# A nanobody on the helices of FliS

A phenylalanine ring stands out from the helical surface of FliS, a bacterial chaperone of flagellar secretion. Valines beside it extend a nonpolar patch, bordered by a lysine, an aspartate and a glutamine. The binder studied here is a nanobody that meets this patch with its CDR2 and CDR3 loops.

Target sequence: MYGENPYNSYKQNAVFMASKEQLLLMLVDGAVKYTKIARAAILDKNTQKAHRELVRVQDIFTELMVTLDQNAGQWAKDMYKVYDFVRYELSRANIRKDIQVIDNVLPVIEQIKDTWHEADKKSKEERSRYK

Starting nanobody: QVQLVESGGGSVQAGGSLRLSCVASGDTFKIQNLGWFRQAPGKEREGVAALLRRPDVTYYADSVKGRFTVSLDNAKNTVYLQMNSLKPEDTALYYCAAGLRLDLLALRPEYYDYWGQGTQVTVSA

Folding the sequences together gives this model.
Amino acid sequence: MYGENPYNSYKQNAVFMASKEQLLLMLVDGAVKYTKIARAAILDKNTQKAHRELVRVQDIFTELMVTLDQNAGQWAKDMYKVYDFVRYELSRANIRKDIQVIDNVLPVIEQIKDTWHEADKKSKEERSRYK
Amino acid sequence: QVQLVESGGGSVQAGGSLRLSCVASGDTFKIQNLGWFRQAPGKEREGVAALLRRPDVTYYADSVKGRFTVSLDNAKNTVYLQMNSLKPEDTALYYCAAGLRLDLLALRPEYYDYWGQGTQVTVSA
């Protein structure tokens, strides 16, 4: 059995070809979800929960950066810079427990999620057209 | 409050070059997006080129990609648009715009909060 760590088990399942697109969508959906949970935790003054969720989102962006093929063109290189910047802002929000930093970056995280969902939708439509 | 002042427009023959400048003043530390837009008579305003202040990412309309270059001098709060290989269809009033929110859809005008008065670019055949 690969690892007793749930994260290691998750990563192993994500290596399967049919799940690469699903992993990406799960990561960007999670980034939005956990950022919102962290925001609520800051408002509730639950700094432990806010820390945990913001670290989780930073880890999501690290994974997005690791799996991004920067040789695929300028768009990929630009997305890498965006992911790195978002990760930096999430770290800054976490250190300061700063709602405003979160509110500035959350719309960008939502746009990243929407971008990948649109790419997936378009990809599936193209495959359906060429049966 | 942010104020934007464009300069560098003018008349040039097709194939020529122009460099537009846009000086930002006021609460410039709040600016996250900077963009160049243009509007020809009877047409809607369209995004030409834009950049995010951080991260350092640039965007170009397909019609200008490879010919135009946007850049930012942070020390001078000035954004530039270098326009090479100009064509008659580039003739338009060019606007500088600034947005206070980081926005990856940087060529869409609805996300920009402040606008300059525009500078005319005329390209003759």
């Amino acid at each position: 059995m690969y690892g007793e760590n749930p994260y290691n088990s998750y990563k192993q399942n994500a290596v399967f070809m049919a799940s690469k697109e699903q992993l990406l969508l799960m990561l960007v959906d999670g980034a939005v979800k956990y950022t919102k949970i962290a925001r609520a935790a800051i408002l509730d003054k639950n700094t432990q929960k806010a820390h945990r969720e913001l670290v989780r989102v930073q880890d999501i962006f690290t994974e997005l950066m690791v799996t991004l093929d920067q040789n695929a063109g300028q768009w990929a290189k630009d997305m890498y810079k965006v992911y790195d910047f978002v990760r930096y802002e999430l770290s800054r929000a976490n250190i300061r427990k700063d709602i405003q930093v979160i509110d500035n970056v959350l719309p960008v995280i939502e746009q990243i999620k929407d971008t990948w969902h649109e790419a997936d939708k378009k990809s599936k439509e193209e495959r359906s057209r060429y049966k | 409050q942010v104020q934007l002042v464009e300069s560098g427009g003018g008349s040039v023959q097709a194939g020529g070059s122009l460099r537009l400048s846009c000086v930002a003043s006021g609460d410039t530390f709040k600016i996250q997006n900077l963009g160049w837009f243009r509007q020809a008579p009877g047409k809607e305003r369209e995004g030409v080129a834009a950049l995010l202040r951080r991260p350092d990412v640039t965007y170009y309309a397909d019609s200008v990609k490879g010919r135009f270059t946007v850049s930012l001098d942070n020390a001078k709060n000035t954004v530039y648009l270098q326009m090479n290989s100009l064509k008659p269809e580039d003739t338009a009033l060019y606007y500088c715009a600034a947005g206070l929110r980081l926005d990856l859809l940087a060529l869409r005008p609805e996300y920009y909060d402040y606008w300059g008065q525009g500078t005319q670019v005329t390209v003759s055949a």

All structures and changes in binding described here are computed from modelled interfaces, and none is measured. Residues are numbered sequentially along each chain, without an antibody numbering scheme. Each candidate carries one or more swaps in the nanobody and is compared with the template, the best design up to that point.

## CDR2 and the patch around Phe85

The first candidate changes proline 55 to glutamate. In the starting design this CDR2 proline nestles against Lys81, Val82 and Phe85 of FliS. Set against the template, the variant is predicted to be a far weaker binder. The model finds no reliable placement for it. Although glutamate could in principle pair with the lysine, it probably brings charge to a surface that prefers a nonpolar ring.

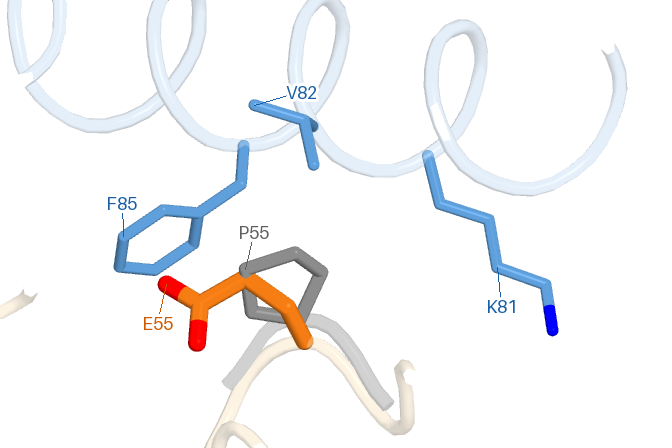
Proline 55 to glutamate, overlaid on the template's pose by target Lys81, Val82 and Phe85, with the old side chain gray, the new one orange and the target blue. These views use one predicted model apiece and draw its polar contacts as dashes; only those that persist from model to model count as bonds in the text.

The next candidate changes arginine 54 to lysine, leucine 102 to proline and leucine 105 to proline. Arg54 lies against the target's Phe85, Leu102 covers Phe85 and Val108, and Leu105 grazes Gln111. Predicted affinity falls sharply, and no dependable pose emerges. Prolines may distort CDR3, and lysine lacks the flat guanidinium group that suits an aromatic neighbor, but these effects cannot be separated.

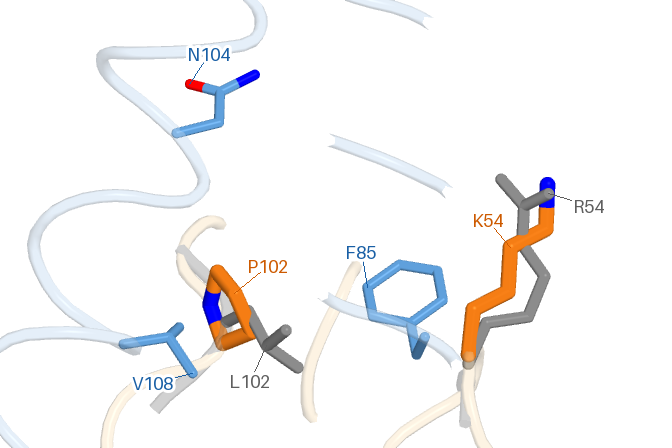
Leucine 102 to proline and arginine 54 to lysine, overlaid on the template's pose near target Phe85, Asn104 and Val108.

Proline 55 to glutamate now comes with leucine 102 to alanine. Both original side chains touch the target's Phe85, one from each loop. The swaps leave the nanobody a much weaker binder in the model, with no settled position on FliS. The glutamate does comparable harm alone, so this says little about the alanine.

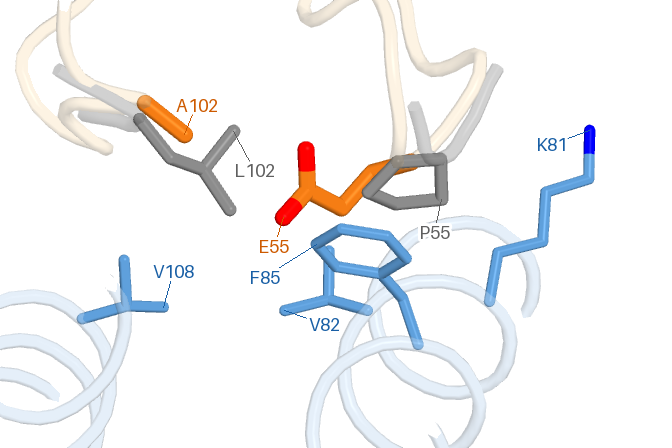
Leucine 102 to alanine and proline 55 to glutamate, overlaid on the template's pose by target Lys81, Val82, Phe85 and Val108.

Another candidate combines arginine 54 to glutamine, valine 57 to phenylalanine and leucine 102 to valine. Val57 rests against the target's Asp78 and Lys81, while the other two residues flank Phe85. Compared with the template, it is expected to bind far more weakly, and its pose is uncertain. Shorter side chains may uncover Phe85, and the added ring may crowd the helix.

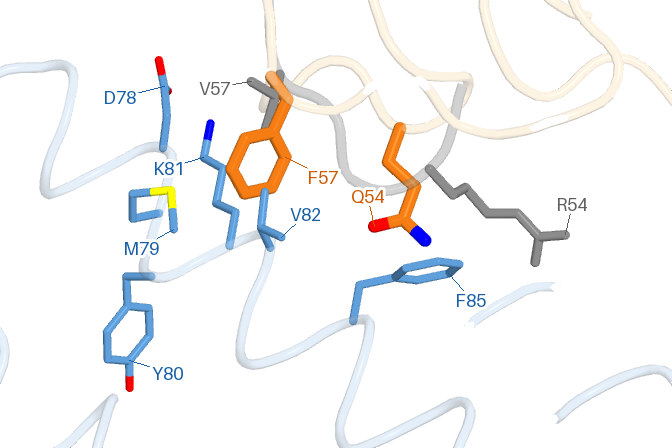
Valine 57 to phenylalanine and arginine 54 to glutamine, overlaid on the template's pose along target Asp78 to Val82 and Phe85.

Changing proline 55 to glycine alone removes the ring that meets the target's Lys81, Val82 and Phe85. Computed affinity drops steeply, and the complex cannot be placed with confidence. Since glycine is uncharged, charge cannot be the whole explanation at this position. Both replacements give up proline's compact nonpolar surface and its restraint on the backbone, either of which may matter.

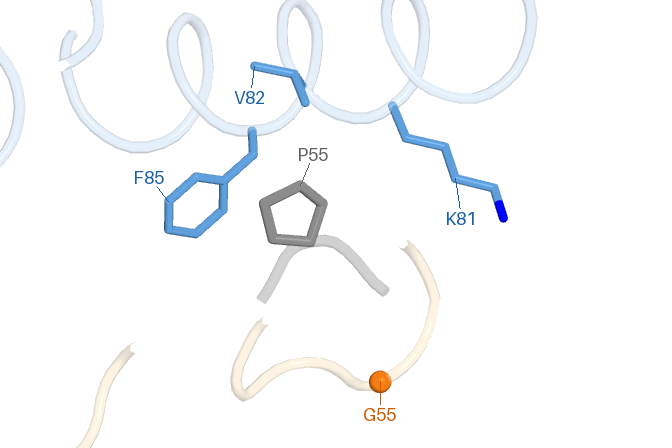
Proline 55 to glycine, overlaid on the template's pose by target Lys81, Val82 and Phe85.

## CDR3 along Val108 and Gln111

Within CDR3, leucine 105 to lysine is paired with aspartate 113 to serine. Leu105 only brushes the target's Gln111, and Asp113 has no lasting contact with FliS. The pair leaves the nanobody a stronger predicted binder, and this candidate becomes the template. Lys105 touches Gln111 just as lightly and Ser113 makes no steady contact, so the contacts do not explain the gain. Both swaps make the nanobody more positive, which might suit nearby acidic groups on FliS.

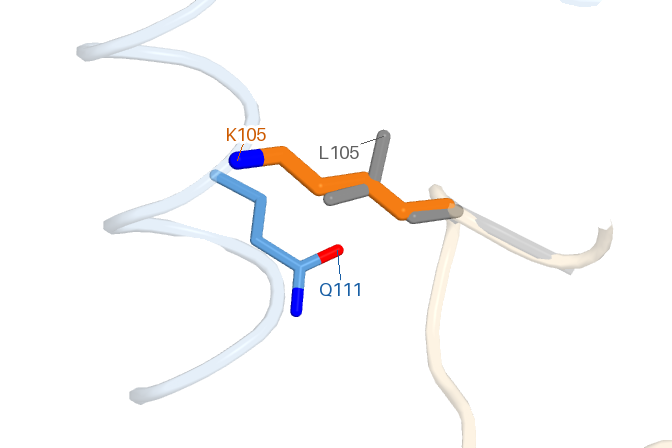
Leucine 105 to lysine beside the target's Gln111.

Next come arginine 101 to glycine and aspartate 103 to leucine. Arg101 skims the target's Pro107, and the nanobody's Asp103 forms a hydrogen bond with Gln111. Against the new template, the variant is modelled as a far weaker binder, without a trustworthy pose. Leucine's side chain cannot make that bond, and glycine may loosen the loop as well.

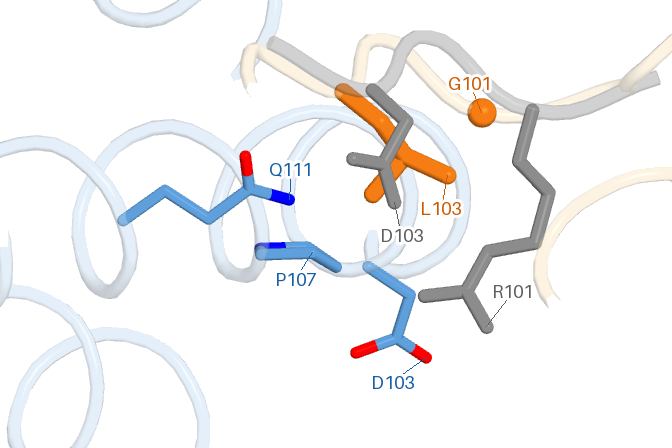
Aspartate 103 to leucine and arginine 101 to glycine near the target's own Asp103, Pro107 and Gln111.

Leucine 104 to glycine strips away a side chain that sits against Val82, Val108 and Gln111 of FliS, at a position whose backbone also hydrogen-bonds to Gln111. Predicted affinity is sharply down, and no convincing complex forms. Glycine retains the backbone groups needed for the bond, so the likelier loss is the nonpolar bulk that bridges the target's helices, perhaps along with some loop stiffness.

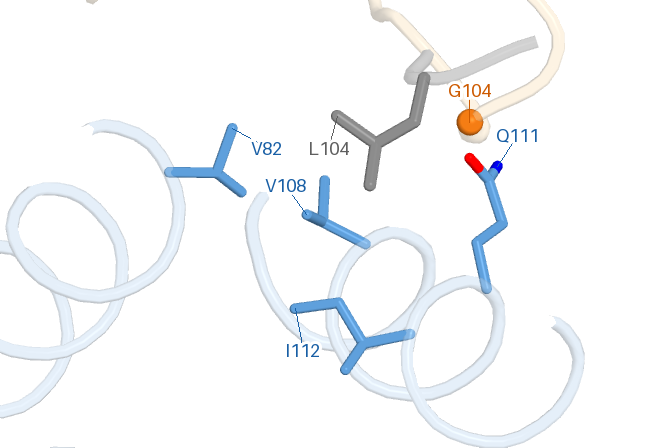
Leucine 104 to glycine, overlaid on the template's pose among target Val82, Val108, Gln111 and Ile112.

The following candidate carries glycine 99 to alanine, leucine 102 to alanine and arginine 108 to lysine. Only Leu102 is in steady contact with FliS, at Phe85 and Val108. Together the swaps leave a much weaker predicted binder whose placement is unresolved. Lost coverage of the nonpolar patch is the natural suspect, although that swap is not isolated.

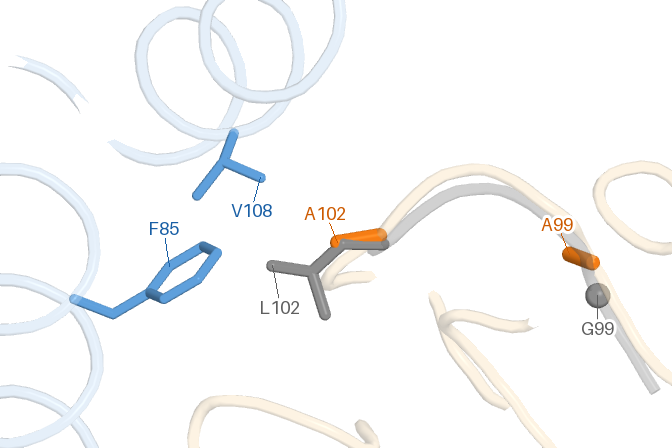
Leucine 102 to alanine and glycine 99 to alanine, with target Phe85 and Val108.

A brief return to CDR2 changes valine 57 to histidine, at the point where the loop leans on the target's Asp78 and Lys81. Beside the template, this variant is expected to bind far more weakly, and the model cannot position it reliably. The site may have room only for a compact side chain, which would also fit the earlier phenylalanine candidate.

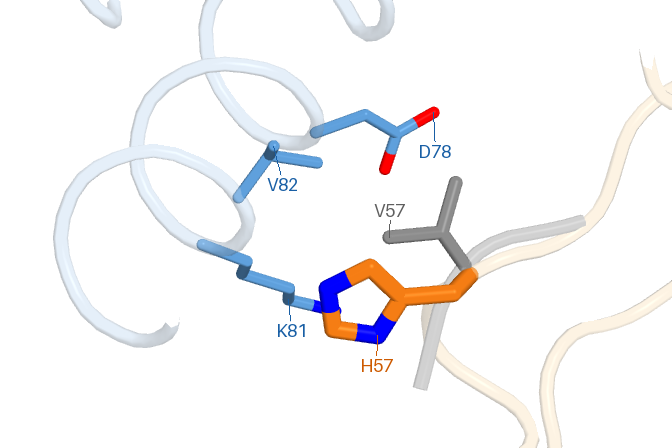
Valine 57 to histidine, overlaid on the template's pose by target Asp78, Lys81 and Val82.

Back in CDR3, aspartate 103 to serine alters the side chain that hydrogen-bonds to the target's Gln111. Computed affinity rises, and the candidate becomes the template. Ser103 keeps the bond, while Leu104 gains contact with the target's Ile112 and Lys105 settles against Gln111. A small, neutral hydroxyl apparently satisfies the glutamine while letting the loop sit closer.

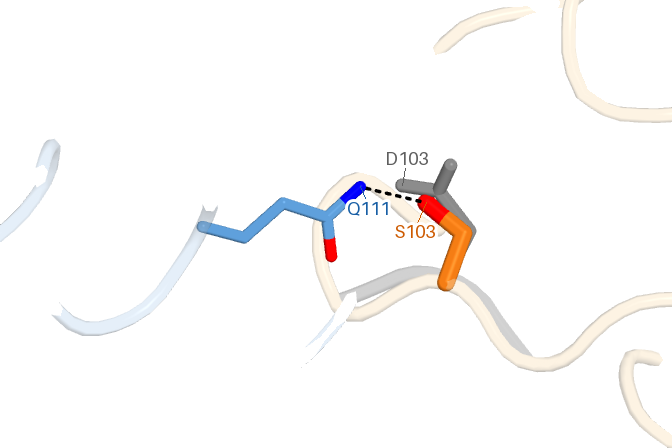
Aspartate 103 to serine beside the target's Gln111.

Leucine 104 to arginine is then combined with lysine 105 to serine. In this template Leu104 touches the target's Val82, Val108 and Ile112 and keeps its backbone bond to Gln111, against which Lys105 lies. The swaps leave the nanobody far weaker in predicted binding, with no credible pose. Burying a charged arginine among nonpolar side chains is probably costly, and shortening residue 105 may contribute.

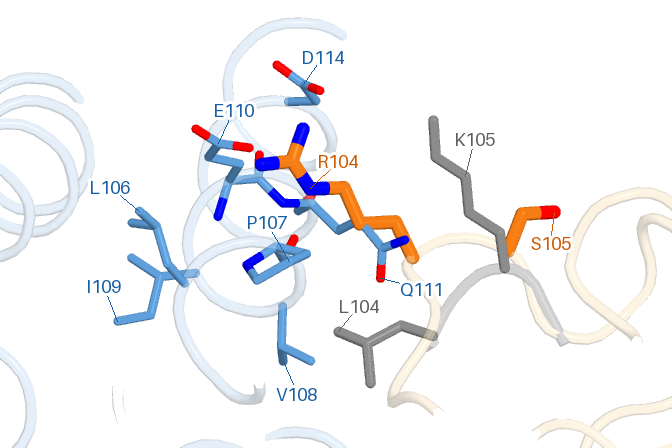
Leucine 104 to arginine and lysine 105 to serine, overlaid on the template's pose along target Leu106 to Gln111 and Asp114.

## The outer loop positions and the Gln111 border

One candidate changes glutamine 32 to lysine in CDR1, with glycine 99 to alanine and arginine 108 to glutamate in CDR3. None of the original residues holds a steady contact with FliS. The variant is predicted to bind about as well as the template, which stays in place. The new residues make no lasting contact either. That Ala99 is tolerated here adds to the suspicion that shortening Leu102 caused the earlier loss.

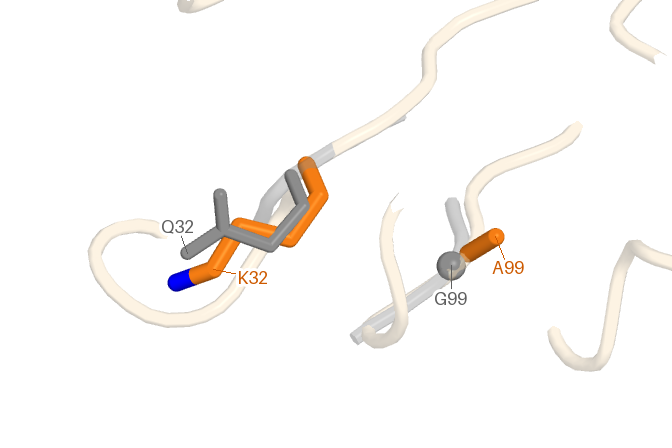
Glutamine 32 to lysine and glycine 99 to alanine, with no target residue close enough to draw.

Serine 103 to isoleucine replaces the hydroxyl bonded to the target's Gln111 with a branched hydrocarbon. Predicted affinity goes down. Ile103 only grazes the glutamine, Leu104 loses contact with the target's Ile112, and Lys105 leaves Gln111 for a salt bridge with the target's Glu118. The backbone of Leu102 picks up a hydrogen bond to Gln111, but these new interactions seem not to repay what is lost.

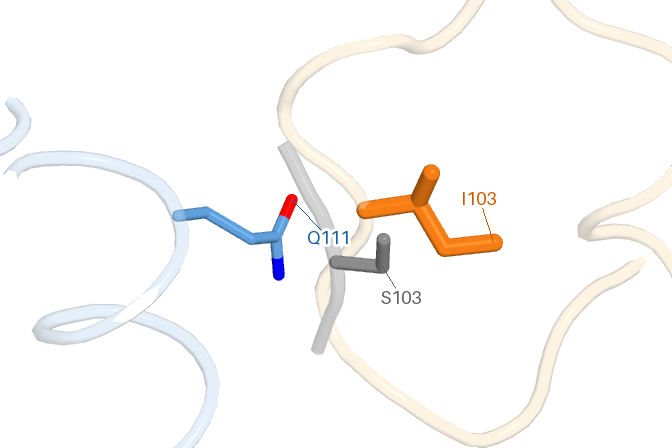
Serine 103 to isoleucine beside the target's Gln111.

The next set is arginine 53 to lysine, threonine 58 to lysine and arginine 108 to glutamate. Thr58 lightly touches the target's Asp78, and neither arginine has a steady partner on FliS. These swaps leave the nanobody a stronger binder in the model and are carried into the template. Lys58 still only brushes Asp78 and the other two remain without partners, so the contacts offer no explanation. Attraction between the lysine and the aspartate is plausible, but no single swap can take the credit.

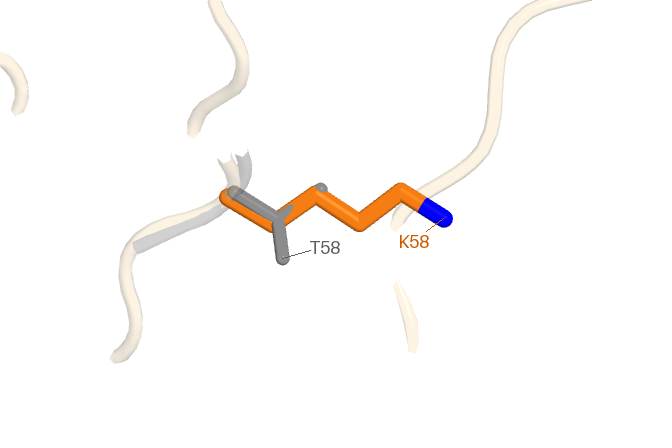
Threonine 58 to lysine, with no target residue close enough to draw.

Valine 57 to arginine comes with leucine 102 to phenylalanine and lysine 105 to isoleucine. The original residues meet FliS at Asp78, at Phe85 and Val108, and at Gln111, respectively. Relative to the template, the variant is a far weaker predicted binder with no well-defined pose. Arginine could pair with the aspartate and phenylalanine could stack on Phe85, but their bulk may outweigh that chemistry. The isoleucine's share is unknown.

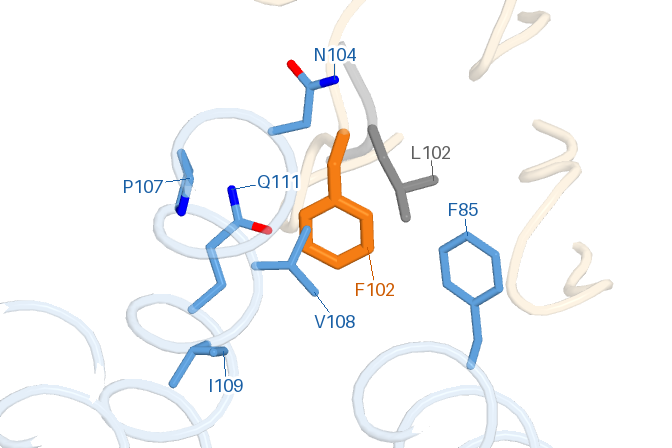
Leucine 102 to phenylalanine, overlaid on the template's pose among target Phe85, Asn104, Val108 and Gln111.

Serine 103 to alanine removes just the hydroxyl that bonds to the target's Gln111. Computed affinity falls steeply. Ala103 makes only glancing contact, and Lys105 again trades Gln111 for a salt bridge with Glu118 of FliS. Small size is evidently not enough: aspartate and serine can both make the hydrogen bond, whereas alanine and isoleucine cannot. The isoleucine variant's extra backbone bond may explain its milder loss.

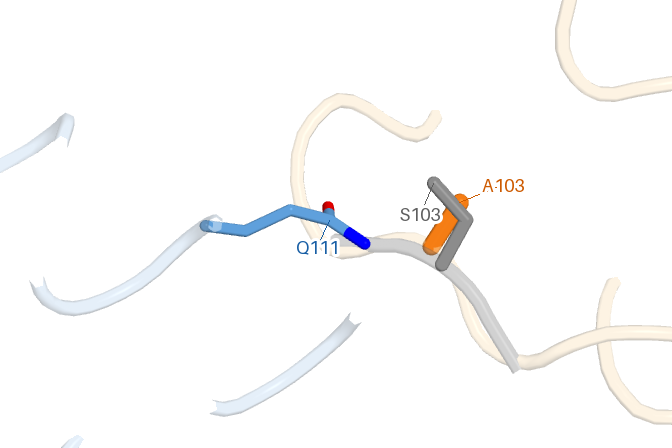
Serine 103 to alanine beside the target's Gln111.

Arginine 101 to serine is paired with serine 103 to glycine. In this template Arg101 hydrogen-bonds to the backbone of the target's Asp103, and Ser103 to its Gln111. The swaps leave a much weaker predicted binder that the model cannot seat with confidence. Both bonds are probably lost, though the alanine result suggests that removing the hydroxyl could be enough.

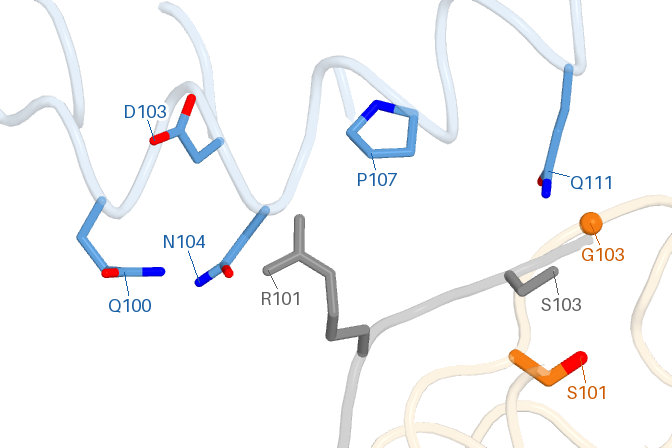
Arginine 101 to serine and serine 103 to glycine, overlaid on the template's pose near target Gln100, Asp103, Asn104, Pro107 and Gln111.

## The assembled interface

The best design is the template carrying Lys53, Lys58, Ser103, Lys105, Glu108 and Ser113. It is predicted to bind far better than the starting nanobody, and its interface is modelled with confidence.

Final nanobody: QVQLVESGGGSVQAGGSLRLSCVASGDTFKIQNLGWFRQAPGKEREGVAALLKRPDVKYYADSVKGRFTVSLDNAKNTVYLQMNSLKPEDTALYYCAAGLRLSLKALEPEYYSYWGQGTQVTVSA

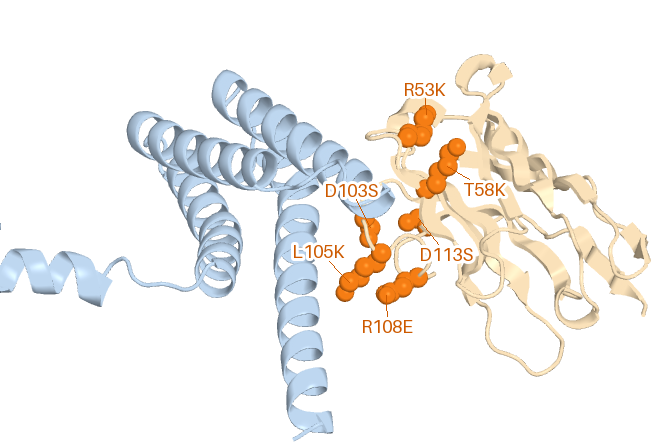
The whole final complex, with FliS pale blue, the nanobody pale orange and the side chains that differ from the start as orange spheres.

The predictions favor a close-fitting nonpolar cover over the target's Val82, Phe85 and Val108, supplied by the nanobody's Pro55, Leu102 and Leu104, with Arg54 alongside the aromatic ring. They also favor a compact valine at position 57, next to the target's Asp78. The evidence is most direct for Pro55, Val57 and Leu104, since Arg54 and Leu102 change only in combination with other swaps.

Around this core, the favored design places hydrogen bonds from the Asp56 backbone to the target's Lys81, from Arg101 to the backbone of the target's Asp103, and from Ser103 and the Leu104 backbone to Gln111. Position 103 does best with a small, neutral hydrogen-bonding side chain. Lysines at the rim, positions 58 and 105, accompany predicted gains without being shown to cause them.

The predictions disfavor glycine or charge at positions 55 and 104, bulky side chains at 57, and any residue at 103 whose side chain cannot bond to the target's Gln111.